# Shaping a minibinder against an integron-associated effector binding protein

The target, an integron-associated effector binding protein from the Terrabacteria group (possibly a single domain of it): MEFKINPYIGAGRVLLGMTPNEVQEALGAYPKKKFRKFKDDDFETDSYEWCYVYYKEPGICEAIEFHAPSSVTFNEQNLLGRPYAEVRDILKQYDDTLQFEESGLTSIRFGFGLYAPFAGDEPSEPVEGVIVFEKGYYD

The starting design, an 89-residue minibinder: MSAAERLKELLDEALEAQVNGEPSPSFPLLEYARRLVKEAAEDPELREAYKEWFREKAADPKKFRTVRAIVKELASLDPSFSDFLEVVQ

Predicted structure:
């Protein structure tokens, strides 16, 4: 299953703003696991084969974090499992406002971020996660 | 369970998943790291407990790189946490 990023809308058939039931229907699967990030969270996180889905009040998808083994693309470029430096350099051609961190980068312009835990020290190591998020997620 | 105990659980799960080559949720870990900075800024006992916890985890060669990445993120969020870099030399 391919997840094409549509900035601030979603990726593939999973859209920001969906309820847990709508996400299940879009993915054609039940979550493998549910857990709470914090004990006092009102909403559980759903773990699927391809991603984690995060929810906010009143029970709608605020972000989707993709991990291996999934195919997530931006502008026809696969993001997961590639050397972080390669993906970073490609993305710099589309977004000159990227925010760089010790563990990856964030494109506010296009509403996604890369998780590469070794980005700061070993940028040849692979991208391990891609988060697609709603407007204001990091405010 | 306290937020601090929950963060330790998430860190243990993430570190163990890395050791086993399995996916783990990165964004709860990062979010808890940000909360740790806010909670520990005014709580020296909590701060010291977390520093020692990170030191213990960094002693495992399989976990060292991930601990280093997290500690660098903490120091970047709040320079007063720069002494945490000592645990990953």
């Amino acid at each position: 299953m391919e997840f094409k990023i549509n900035p601030y809308i979603g990726a593939g058939r999973v859209l920001l703003g969906m309820t847990p039931n709508e996400v299940q229907e879009a993915l054609g699967a039940y979550p493998k696991k549910k857990f709470r990030k914090f004990k006092d969270d009102d909403f559980e996180t759903d773990s699927y084969e391809w991603c984690y889905v995060y929810y906010k009040e009143p029970g709608i998808c605020e972000a989707i974090e993709f991990h291996a083994p999934s195919s997530v693309t931006f502008n026809e470029q696969n993001l997961l499992g590639r050397p972080y430096a390669e993906v970073r350099d490609i993305l710099k051609q589309y977004d000159d406002t990227l925010q760089f961190e010790e563990s990856g980068l964030t494109s506010i312009r296009f509403g996604f971020g890369l998780y590469a835990p070794f980005a700061g020290d070993e940028p040849s190591e692979p991208v391990e996660g891609v988060i697609v998020f709603e407007k204001g997620y990091y405010d | 369970m306290s937020a601090a105990e929950r963060l330790k659980e998430l860190l243990d799960e993430a570190l163990e998943a890395q050791v086993n080559g399995e996916p783990s949720p990165s964004f709860p870990l990062l979010e808890y790291a940000r909360r740790l900075v806010k909670e520990a800024a005014e709580d020296p006992e909590l701060r010291e407990a977390y520093k020692e916890w990170f030191r213990e985890k960094a002693a495992d060669p399989k976990k060292f790189r991930t601990v280093r990445a997290i500690v660098k993120e903490l120091a970047s969020l709040d320079p007063s946490f720069s002494d945490f870099l000592e645990v990953v030399q």

The site spans target strands bearing Tyr52, Tyr54, Glu65 and Tyr115. On one side lies a loop containing Lys37, Phe38 and Lys39, and on the other Phe118 sits among acidic residues. All structures and binding outcomes here are computed, not measured. Each variant is built on and compared with the working design, the best so far, and substitutions always refer to the binder.

## The flanking loops

The first variant combines M1L and R65K. Met1 grazes target Lys39, while Arg65, in helix 4, rests on target Phe118 and forms salt bridges with Glu122 and Glu125. The predicted effect on binding is neutral, and the starting design stays. No reliable pose emerges, but lysine plausibly preserves the charge pairing.

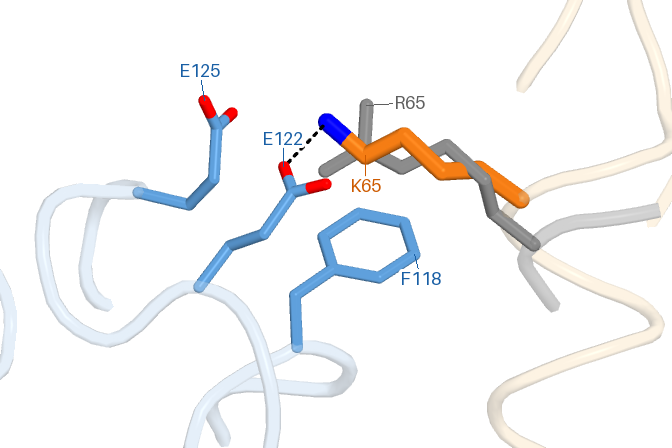
R65K near target Phe118, Glu122 and Glu125, with the old side chain gray, the new one orange and target residues blue. Here and below, any dashes link polar atoms that lie close in one sampled model; the description keeps to bonds found in a majority of the models.

R6L replaces a helix 1 arginine that hydrogen-bonds to the backbone of target Arg36 and Lys37. It would seem to leave predicted affinity where it was, and is not kept. Leucine lies against target Phe38 and Lys39, perhaps trading polar contact for nonpolar contact of similar worth.

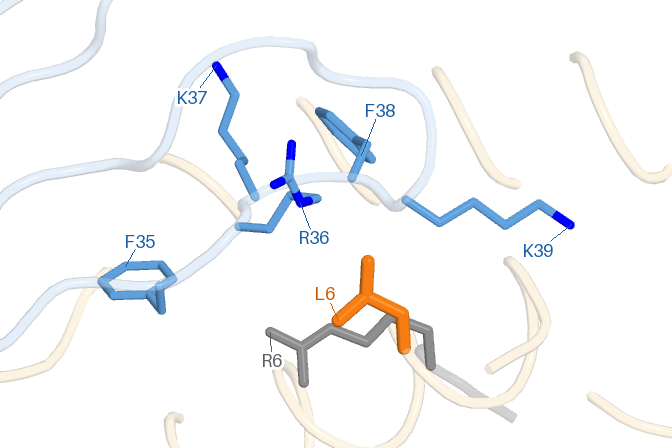
R6L beside the target stretch from Phe35 to Lys39.

E31Y and Y32I alter helix 2 residues that both touch target Phe38; Tyr32 also hydrogen-bonds to the target's Lys37 backbone. Modelled binding holds, and the working design is unchanged. Both replacements still meet Phe38. The hydrogen bond goes and the binder's prolines lose some packing, possibly offset by binder Leu10 reaching Phe38.

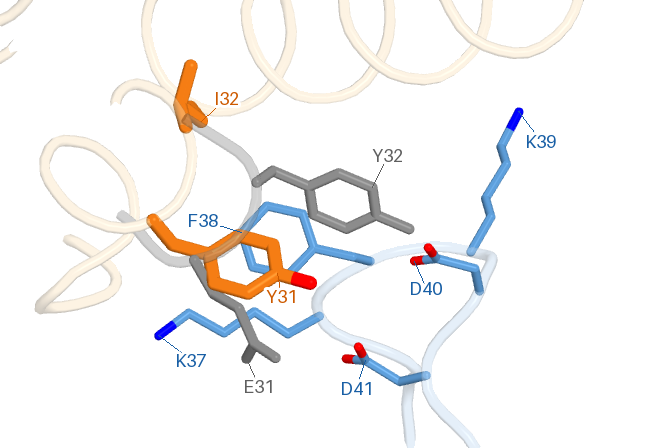
E31Y and Y32I near target Lys37, Phe38 and Lys39.

R35I changes another helix 2 neighbor of target Phe38. It is expected to leave binding as is, and is not adopted. Isoleucine keeps the contact, suggesting that the ring needs a hydrocarbon surface here more than a charge.

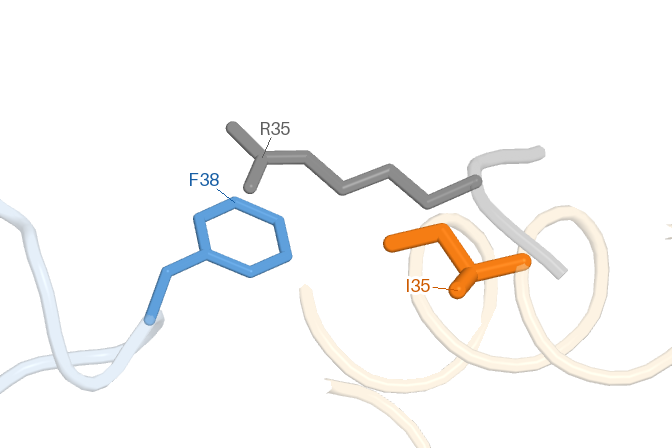
R35I beside target Phe38.

## The central strands and their surroundings

Q18E, S24T and K72Y come together. Gln18 brushes target Phe118, Ser24 brushes target Tyr52 and Glu65, and Lys72 pairs with target Glu102 and Asp121. The predicted effect is a reduction in binding, so the variant is dropped. Its pose is uncertain, though removing a positive charge and adding a negative one may suit this acidic region poorly.

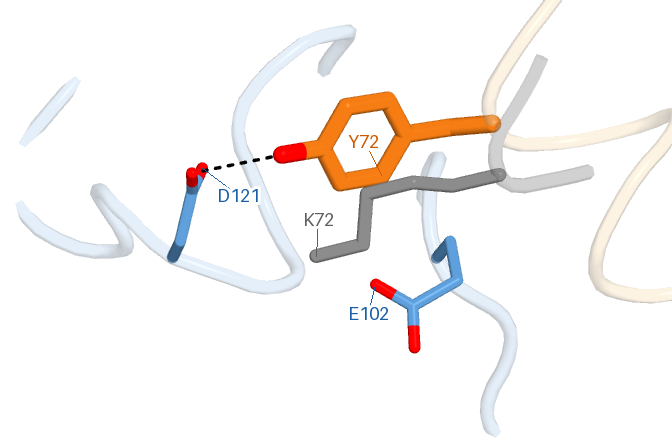
K72Y near target Glu102 and Asp121.

P23D and S26D follow. Pro23 rests on target His67; Ser26, at the start of helix 2, touches target Tyr115 and hydrogen-bonds to Glu65 through both backbone and side chain. The pair would seem to leave predicted affinity lower, and is set aside. No dependable pose is available, but an aspartate beside target Glu65 could be repelled.

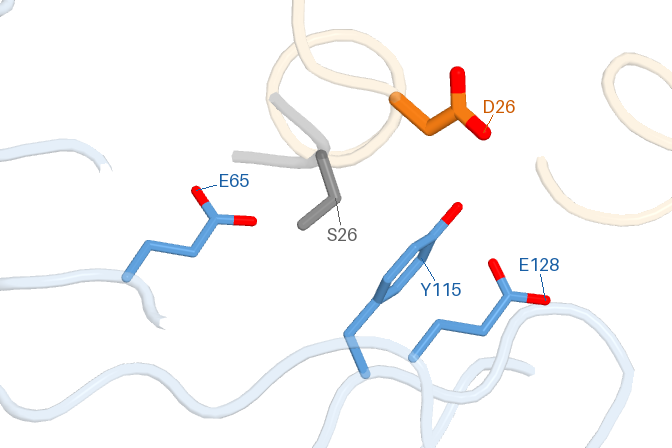
S26D near target Glu65, Tyr115 and Glu128.

L10F enlarges a helix 1 residue that skims target Lys37, while R65I replaces the arginine paired with target Glu122 and Glu125. Computed binding worsens, and neither is kept. The placement is unresolved. Isoleucine cannot form salt bridges, although the added bulk of Phe10 may also matter.

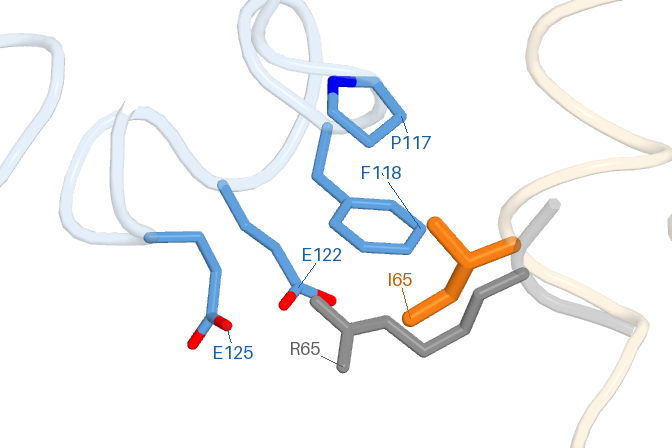
R65I, laid onto the working design's pose, near target Phe118, Glu122 and Glu125.

S24T, S26P and R65A alter both serines near target Glu65 and the same arginine. The combination is expected to weaken binding and is discarded. Without a trustworthy pose, chemistry offers only suggestions: proline has no backbone NH to donate to target Glu65, and alanine has no charge.

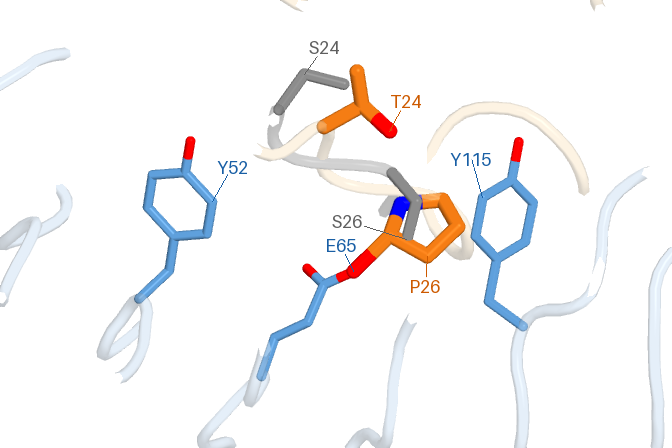
S26P and S24T near target Tyr52, Glu65 and Tyr115.

L30T, Y32D and R65Y replace residues lying against target Tyr115, Phe38 and Phe118, respectively. The modelled effect is a reduction in binding, and the working design stands. No firm pose results. Threonine and aspartate offer aromatic rings less nonpolar surface, and tyrosine gives up the arginine's charge; any of these could contribute.

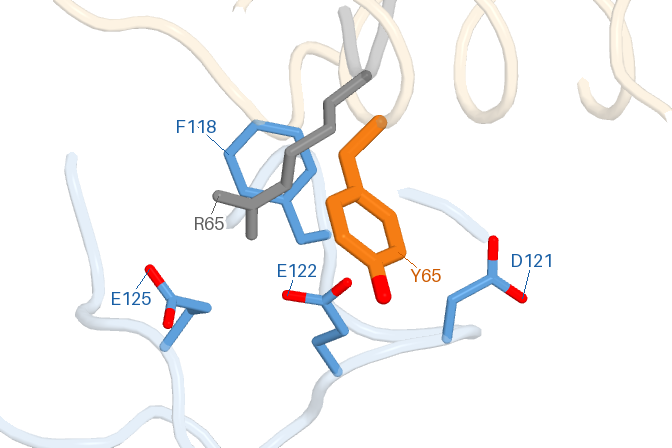
R65Y, laid onto the working design's pose, near target Phe118, Asp121, Glu122 and Glu125.

P25Q changes a loop proline nestled against target Phe35 and Tyr52, while Y32F and R35L change neighbors of target Phe38. Together they appear to leave predicted affinity lower, and are not retained. The pose is unclear, but flexible, polar glutamine may be a poor replacement for a rigid ring between aromatics.

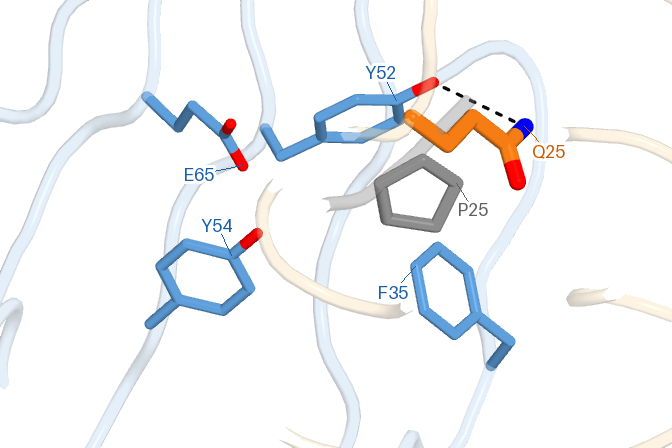
P25Q near target Phe35, Tyr52, Tyr54 and Glu65.

P25M, Y32W and R65L revisit the contacts with target Phe35, Phe38 and Phe118. Predicted binding worsens, so this variant is also dropped. Its pose cannot be trusted. Hydrophobic side chains may fail to make up for the proline's shape, the tyrosine's hydroxyl or the arginine's charge.

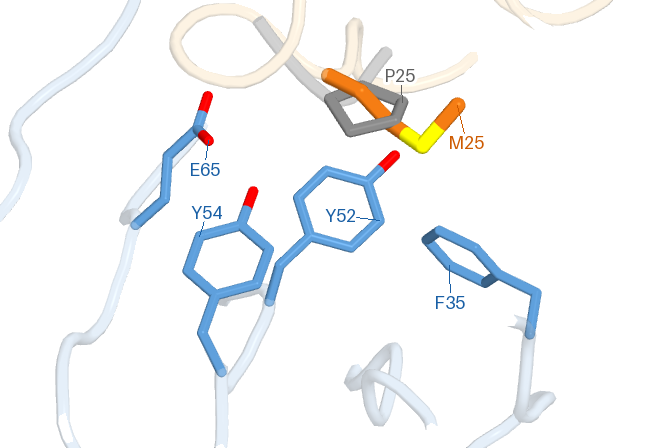
P25M near target Phe35, Tyr52, Tyr54 and Glu65.

## The charged edges and the center

R6E and R68L replace two arginines. Arg6 bonds to the backbone of target Arg36 and Lys37, and Arg68, in helix 4, forms salt bridges with target Asp121 and Glu122. The pair is expected to improve binding greatly, and this variant becomes the working design. Glu6 lies against target Lys39, while Leu68 and binder Lys72 settle on target Phe118. An acid probably suits the basic loop, and leucine can cover the aromatic ring, but their contributions cannot be separated.

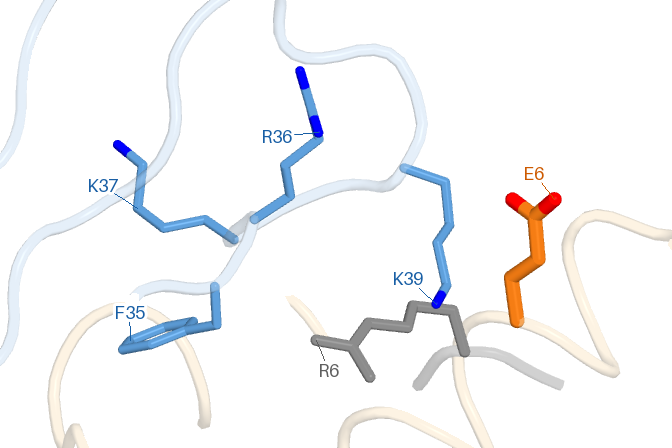
R6E near target Arg36, Lys37 and Lys39.

F27V shrinks a helix 2 residue that now presses against target Glu65, Leu114, Tyr115 and Gly129 through Ile131. The predicted effect is an improvement, and the substitution is carried forward. Valine touches target Tyr54 and Ile131 and keeps the backbone hydrogen bond to Glu65, while binder Ser26 regains its side-chain bond to that glutamate. The smaller residue may let the helix seat more comfortably.

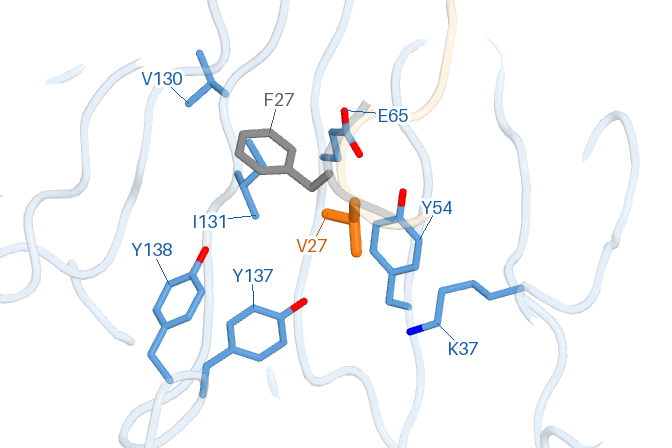
F27V near target Tyr54, Glu65, Val130 and Ile131.

Y32F removes the hydroxyl from the tyrosine bonded to the target's Lys37 backbone, and L68R restores arginine where leucine covers target Phe118. The pair would seem to leave predicted affinity far lower, and is rejected. Phe32 makes no lasting contact. Arg68 recovers its salt bridges, but binder Val27 loses its hold on target Glu65 and Ile131, and binder Glu9 parts from target Lys39. Either substitution could have shifted the binder, and the added salt bridges apparently do not compensate.

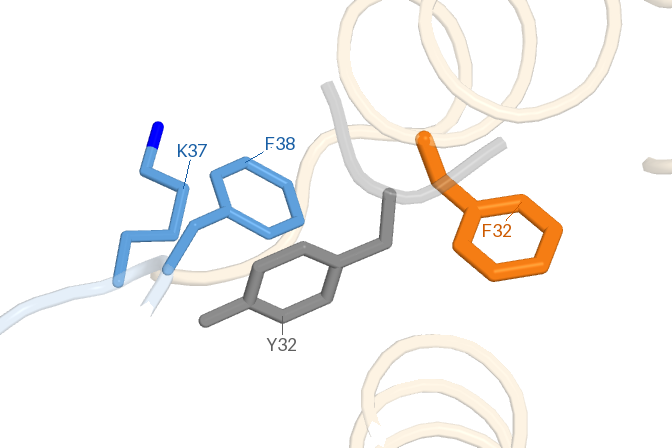
Y32F near target Lys37 and Phe38.

S2T, S24I and S26A replace three serines. Ser2 has no stable target contact, Ser24 grazes target Tyr52 and Glu65, and Ser26 bonds to Glu65 and touches Tyr115. Modelled binding improves, and all three enter the working design. Thr2 and Ile24 remain as peripheral as their predecessors. Ala26 keeps the backbone bond and the Tyr115 contact, so the hydroxyl seems dispensable. The contacts do not explain the gain.

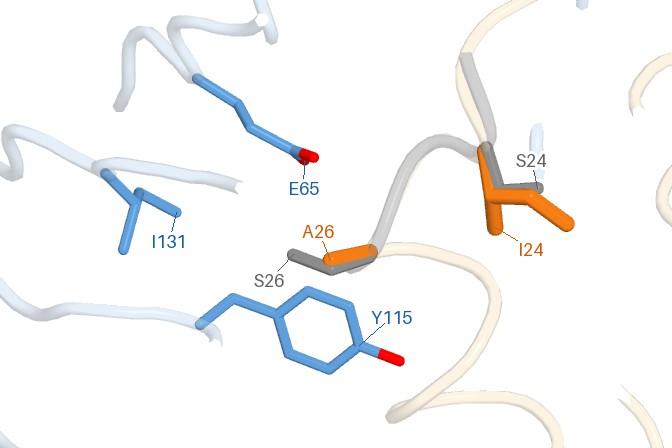
S26A and S24I near target Glu65, Tyr115 and Ile131.

## Helix 4 and the acidic patch

K63G and T66H change helix 4 residues that make no consistent contact with the target. They are expected to weaken binding sharply, and are not kept. His66 reaches target Phe118, but distant bonds from binder Glu6 and Glu9 to target Lys39 disappear. Glycine may loosen the helix, or histidine may tilt the binder.

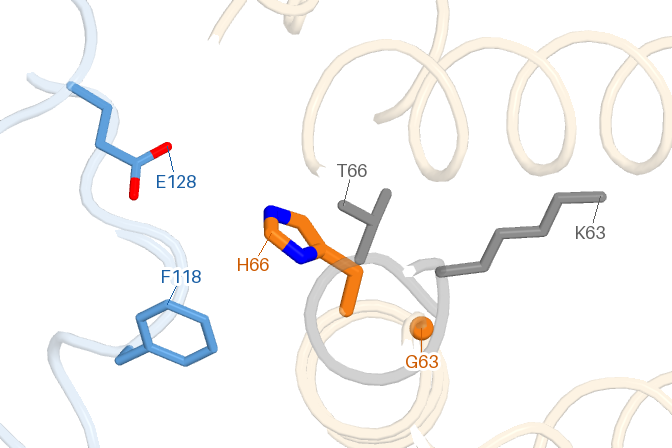
T66H and K63G, with target Phe118 and Glu128.

R65N alone replaces the arginine, which now lies on target Phe118 and pairs with Glu125 and Glu128. The computed effect is a large reduction in binding, so arginine stays. Asparagine only skims Phe118 and forms neither salt bridge. Reach and positive charge both seem to matter, consistent with the tolerated lysine and the predicted losses in every variant with an uncharged residue here.

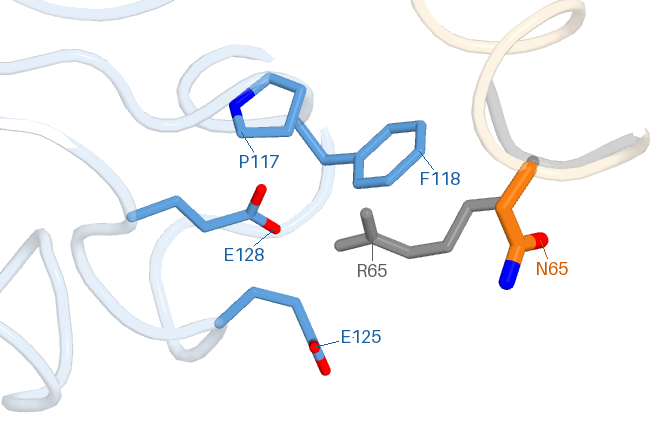
R65N near target Pro117, Phe118, Glu125 and Glu128.

## What the target asks of a binder

The best design carries S2T, R6E, S24I, S26A, F27V and R68L. It is predicted to bind far better than the starting design, with a confidently modelled interface.

Its sequence: MTAAEELKELLDEALEAQVNGEPIPAVPLLEYARRLVKEAAEDPELREAYKEWFREKAADPKKFRTVLAIVKELASLDPSFSDFLEVVQ

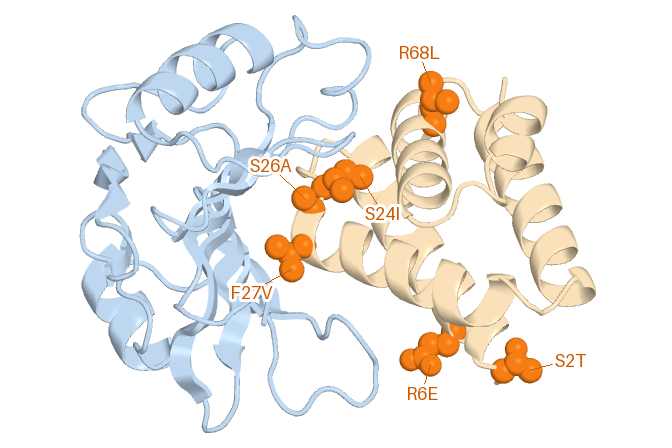
The final complex, with the target pale blue, the binder pale orange and side chains that differ from the start as orange spheres.

At the center, the predictions favor compact, nonpolar binder residues: Pro25 against target Phe35 and Tyr52, Ala26 and Leu30 against Tyr115, and Val27 against Tyr54 and Ile131. The backbone at binder positions 26 and 27 should remain free to bond with target Glu65.

Toward the basic loop, they favor acidic binder residues, Glu6 and Glu9, facing target Lys39. Target Phe38 accepts varied hydrocarbon surfaces from binder positions 31, 32 and 35, though Tyr32 is the safer choice because it also bonds to the target backbone. On helix 4, they favor a long, positive side chain at 65, leucine at 68 covering target Phe118, and Lys72 beside target Asp121.

The predictions argue most directly against a short, neutral residue at binder position 65, and prefer valine to phenylalanine at 27. Less certainly, because these changes came in combinations, they discourage replacing Pro25, placing aspartate or proline at 26, pairing Phe32 with Arg68, and pairing Gly63 with His66.